Exploring a minibinder's interface with a UPF0033 protein

The target is a UPF0033 domain-containing protein from Planctomycetota.

Target sequence: MTQEMTVDARGLACPIPVIRVRKALESISQGRVVVLVDEQVSVENVSRLARYLHCSHQCTACEGGFRIVIEKPGSGGEGP

Starting minibinder, 77 residues: SRMRRIVRLVRREAERETDPRVRRALYDAADVLHLVPLSDDQLREIAAKRPGLDPNDPDALAEFFIRANVDWARQNQ

Structure prediction before any mutation:
Amino acid sequence: MTQEMTVDARGLACPIPVIRVRKALESISQGRVVVLVDEQVSVENVSRLARYLHCSHQCTACEGGFRIVIEKPGSGGEGP
Amino acid sequence: SRMRRIVRLVRREAERETDPRVRRALYDAADVLHLVPLSDDQLREIAAKRPGLDPNDPDALAEFFIRANVDWARQNQ
Repeated sequence: MTQEMTVDARGLACPIPVIRVRKALESISQGRVVVLVDEQVSVENVSRLARYLHCSHQCTACEGGFRIVIEKPGSGGEGP
Repeated sequence: SRMRRIVRLVRREAERETDPRVRRALYDAADVLHLVPLSDDQLREIAAKRPGLDPNDPDALAEFFIRANVDWARQNQ
């Protein structure tokens, strides 16, 4: 069953936001992780993590920060 | 490089830590900093937000990352 998790990492110092996102993505086999951050450096590093893990991601600006939706694919479709 | 030294210093602090939650948090921090290392521009941006933090000093940067993760681990339930 596909699940959605939310990681609210606003106000957290680097690299804690990326640590939390990595743990969330590792905790599911597939699904969606919604990330809230308030610094551009966190957006950049969460995005780099998603790319490294072969997850798609979309970033949207919102009041007080940024929202990043990361999609972790199922067991198929991974590339090098 | 600056990031390689920073990662090594954070890992060394994790090895010395006796609280298993704090030790795990420090290893996690080192792993993330190794996996998605920070650029020089990002290190300068981080240092600009903290008075007295020198972005050219890997020991000071490692100490900042260690402190932040220890504080988080002890407050997180």

The target's site includes a nonpolar loop, L12 to P15, and the helical residues I16, V18 and I19 that follow it. It also offers basic R20, R22 and K23, and a stretch bearing E39, V41, E44, N45, R48, L49 and Y52.

All structures and changes in binding here come from computation, not experiment. Each mutant is made from, and compared with, the best design so far, called the template. Replacements are always in the binder.

1. Binder V36, in a loop, rests against target R48, while F64 in helix 4 meets target A13. True or false: V36W+F64V binds about as well as the template? Prediction: false, it binds far worse. The mutant cannot be placed reliably on the target. Tryptophan may crowd the loop, or valine may leave a gap, but their effects cannot be separated.

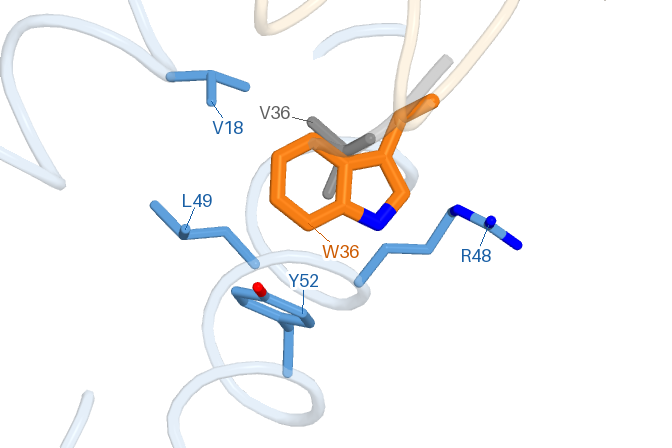
V36W, with the old side chain gray, the new one orange, and target R48, L49 and Y52 blue. Here and below, any dashes link polar atoms that lie close in one sampled model; the text goes by what most predictions agree on, which may be fewer bonds.

2. Binder K49 in helix 3 forms a salt bridge with target E39. How does K49Y compare with the template? Prediction: it probably underperforms by a wide margin. Tyrosine only grazes E39, suggesting that a neutral ring cannot stand in for a flexible, positive side chain here.

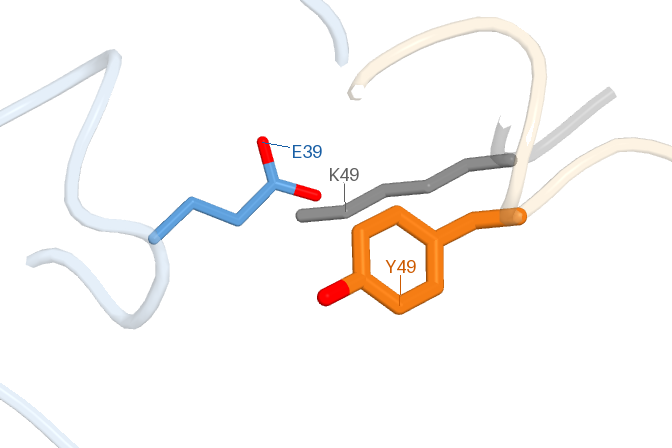
K49Y with target E39.

3. Binder V32 in helix 2 contacts target V18 and I19, and W72 in helix 4 lies against target I16 and R20. Does V32W+W72Q lose affinity? Prediction: yes, a great deal. No dependable bound arrangement emerges. Excess bulk at 32, loss of the broad ring at 72, or both could be responsible.

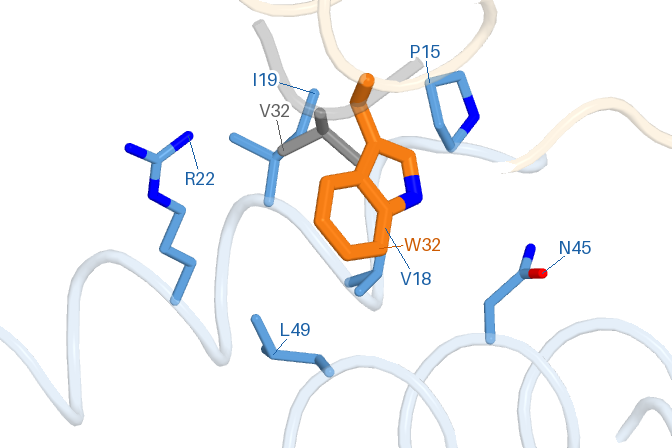
V32W with target P15, V18, I19 and R22.

4. Binder E45 in helix 3 just brushes target V41. Would E45R make binding worse or better? Prediction: better, and this mutant becomes the template. Arginine lies against V41 and forms a salt bridge with target E44. Reversing the charge probably suits this acidic neighborhood, while the long side chain adds packing.

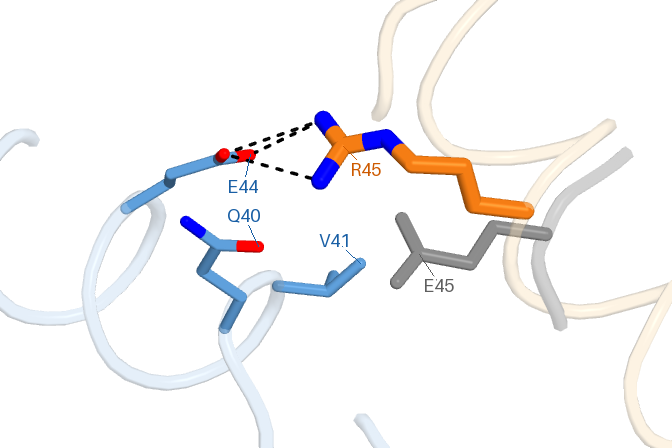
E45R with target Q40, V41 and E44.

5. Binder L33 in helix 2 sits against target P15. True or false: L33Q and the template bind about equally? Prediction: false, the mutant binds worse. Glutamine still meets P15, but binder N69 loses target I16, and binder R50 takes over from K49 in pairing with target E39. A polar amide may be a poor partner for the nonpolar proline ring.

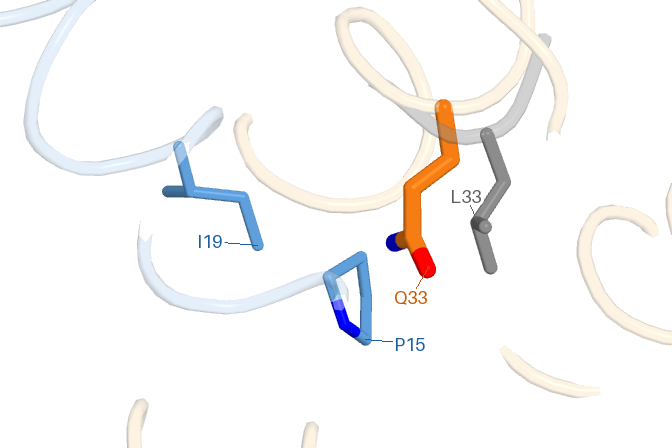
L33Q with target P15 and I19.

6. Binder F65 in helix 4 presses against target C14. How does F65A fare against the template? Prediction: it probably binds less well. Alanine keeps no lasting hold on the target. New contacts elsewhere, binder R50 with target E39 and binder F64 with target A13, apparently cannot make up for the missing ring.

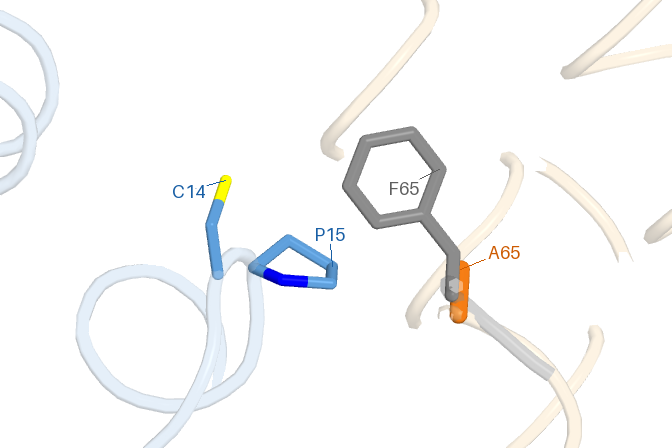
F65A with target C14 and P15.

7. Binder A68 in helix 4 scarcely reaches target A13 and I16. Does A68N lose affinity? Prediction: no, it gains affinity, and N68 joins R45 in the template. Asparagine settles against A13 and hydrogen bonds to the backbone of target C14. It likely helps by spanning a gap that alanine leaves open.

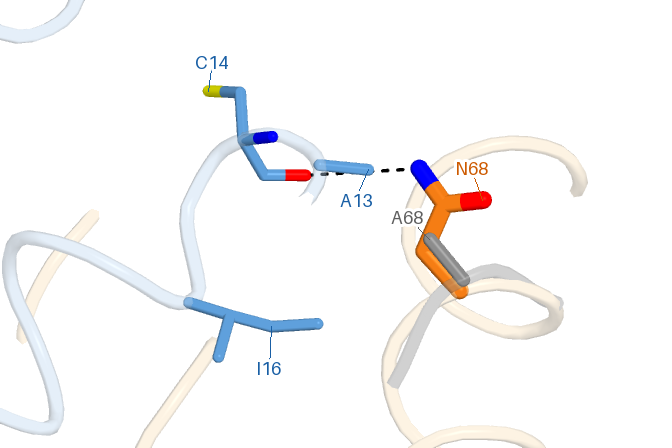
A68N with target A13, C14 and I16.

8. The template retains L33 against target P15. Would L33Y weaken binding or strengthen it? Prediction: it weakens binding greatly. Tyrosine keeps the P15 contact, but binder I46 loses target C14 and V41, and binder F65 also loses C14. Accommodating the hydroxyl-tipped ring may disrupt the surrounding nonpolar packing.

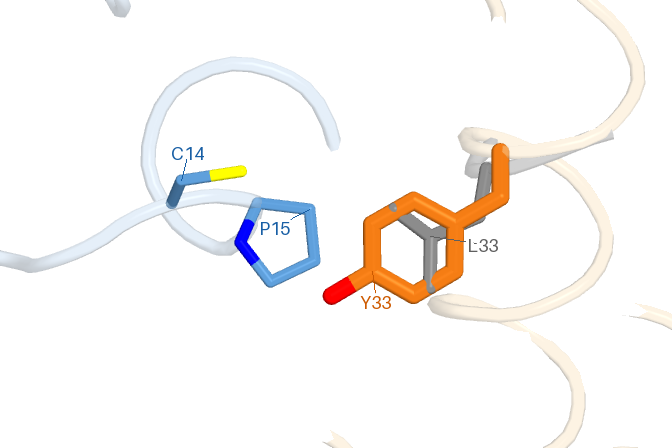
L33Y with target C14 and P15.

9. Binder L35 in helix 2 leans on target Y52, and binder W72 now covers target L12, I16 and R20. True or false: L35V+W72M binds about as well as the template? Prediction: false, it binds worse. Valine retains Y52, and methionine retains L12 and I16 but not R20. Lost tryptophan surface is a plausible cause, though the shorter valine may contribute.

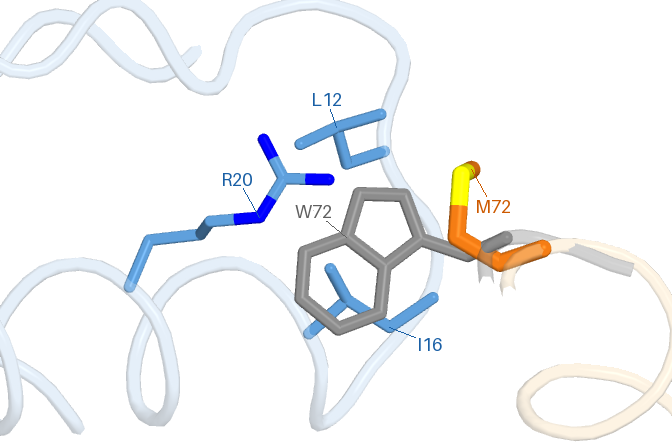
W72M with target L12, I16 and R20.

10. Binder R45 touches target V41 and pairs with target E44. How does R45H measure up to the template? Prediction: it probably underperforms. Histidine keeps V41 but loses the salt bridge, and binder I46 no longer contacts V41. Since histidine is shorter and mostly uncharged, this supports a role for reach and positive charge.

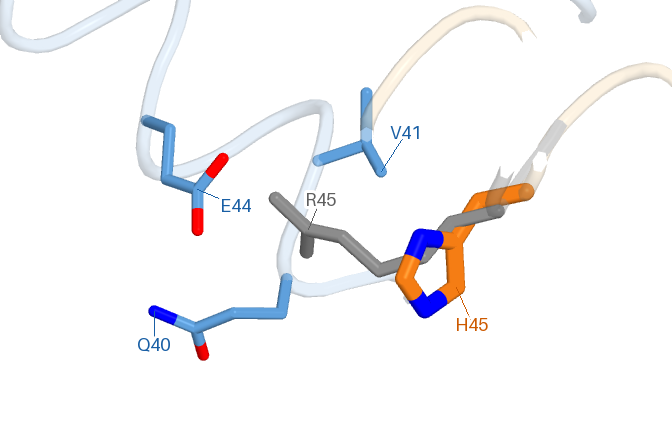
R45H with target Q40, V41 and E44.

11. Binder L35 contacts target Y52, while N69 in helix 4 skims target P15, I16 and I19. Does L35K+N69D lose affinity? Prediction: yes, affinity is lost. Lysine keeps Y52 but brings its positive charge near target R22, which gains a salt bridge with binder D31. Aspartate remains in faint contact with I16 and I19. Repulsion at 35 or a charge beside nonpolar residues at 69 could each explain the loss.

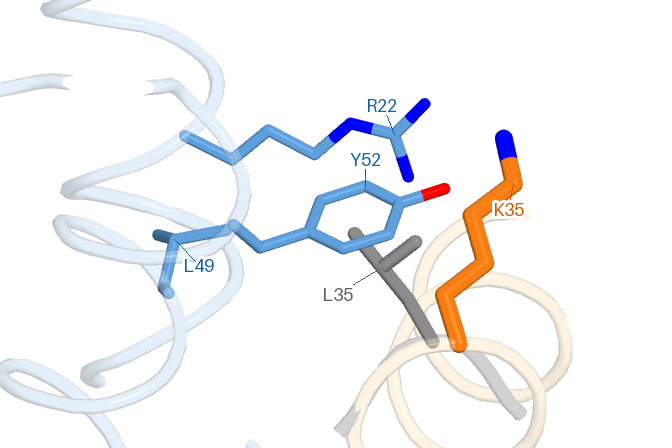
L35K with target R22, L49 and Y52.

12. Binder L33 meets target P15, and binder N68 touches target A13 while hydrogen bonding to the target's C14 backbone. Would L33F+N68V bind worse or better? Prediction: better, and both replacements enter the template. Phenylalanine keeps P15, which binder N69 now contacts too. Valine gives up the hydrogen bond but fits against target A13 and I16. Improved nonpolar packing seems likely, though neither replacement can be credited alone. The contrast with L33Y hints that tyrosine's difficulty is its hydroxyl.

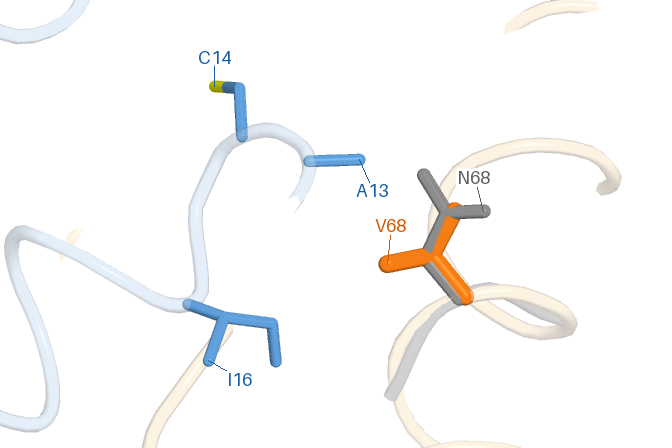
N68V with target A13, C14 and I16.

13. Binder L35 still rests on target Y52. True or false: L35I and the template bind about equally? Prediction: true, and the template keeps leucine. Isoleucine also contacts Y52, presumably because it offers similar size and nonpolar character despite its different branching.

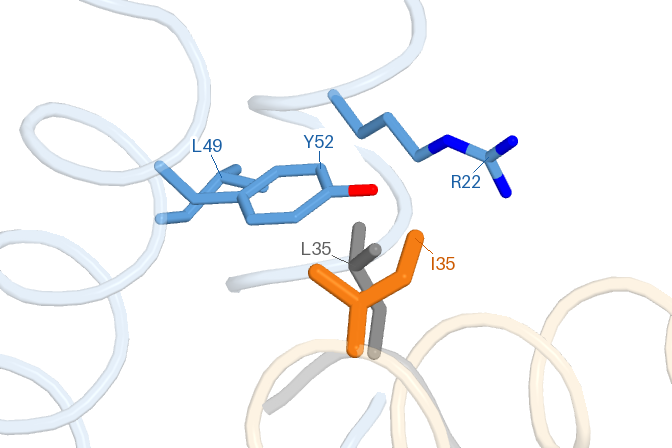
L35I with target R22, L49 and Y52.

14. Binder R24 in helix 2 has no persistent target partner, whereas binder L35 has target Y52. How does R24E+L35I compare? Prediction: it probably matches the template, which stays unchanged. Glutamate forms a salt bridge with target K23, and isoleucine keeps Y52. As L35I alone is about neutral, the bridge seems to add little, perhaps because water competes for these charges.

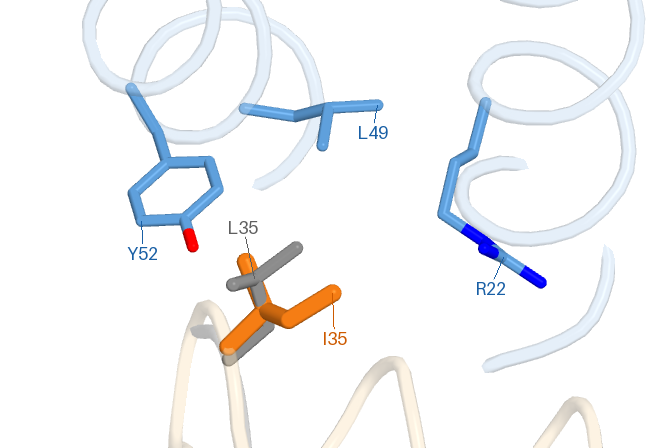
L35I, from R24E+L35I, with target R22, L49 and Y52.

15. Binder V32 nestles against target V18 and I19. Does V32I lose affinity? Prediction: no, affinity is preserved, and the template keeps valine. Isoleucine holds both contacts and also reaches target R22. There appears to be room for an extra carbon, but little reward for it.

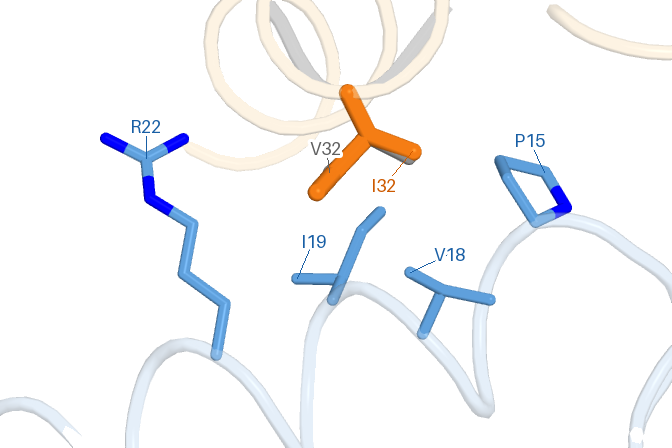
V32I with target P15, V18, I19 and R22.

16. Binder V22 in helix 2 makes no sustained contact with the target. Would V22I make binding worse or better? Prediction: neither, and the template stands. Isoleucine likewise stays out of the interface, which probably explains why this conservative replacement matters so little.

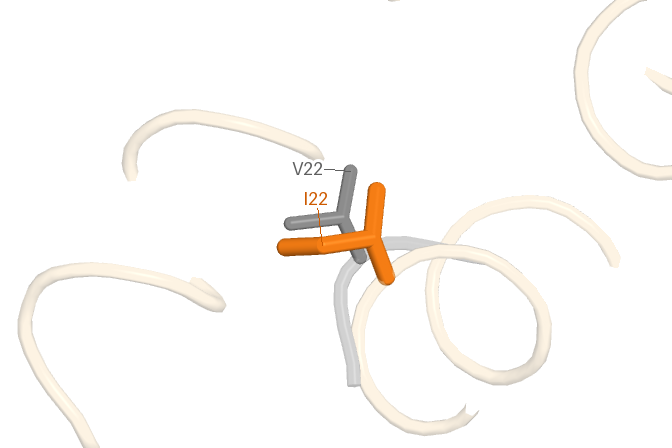
V22I, with no target residue near enough to show.

The best design overall carries L33F+E45R+A68V relative to the start. It is predicted to bind far better than the starting design, through a confidently modelled interface.

Final sequence: SRMRRIVRLVRREAERETDPRVRRALYDAADVFHLVPLSDDQLRRIAAKRPGLDPNDPDALAEFFIRVNVDWARQNQ

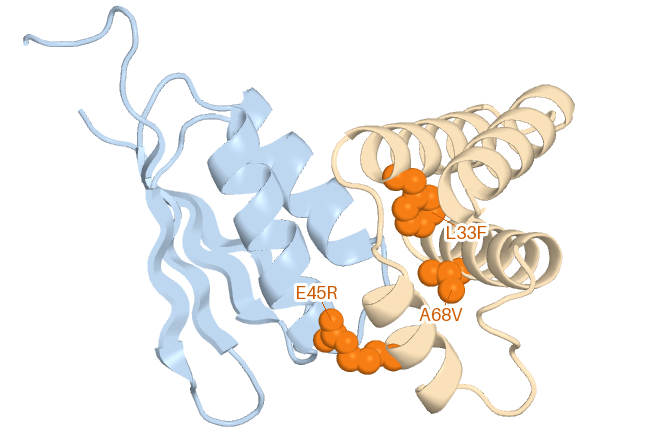
The final complex, with the target pale blue, the binder pale orange, and side chains that differ from the start as orange spheres.

The predictions favor a binder that covers target A13 to I19 with closely fitting nonpolar side chains. That means valine or isoleucine at 32, phenylalanine at 33 together with valine at 68, and the ring of F65 against target C14. Binder W72, on target I16 and R20, also looks worth keeping, although it is only ever replaced alongside another residue. At 35, leucine or isoleucine suits target Y52.

They also favor long, positive side chains at binder 45 and 49, facing target E44 and E39. Other modelled contacts persist without being tested by replacement: binder D28 pairs with target K23, binder Q42 hydrogen bonds to target E44 and N45, the binder's P37 backbone bonds to target R48, and binder L38 and I46 meet target C14.

The predictions disfavor glutamine or tyrosine at 33, alanine at 65, and removal of the salt bridge at 45 or 49. Paired replacements suggest, less firmly, avoiding tryptophan at 32 or 36 and charges at 35 or 69. An added contact, as at 24 or 32, does not by itself promise stronger predicted binding.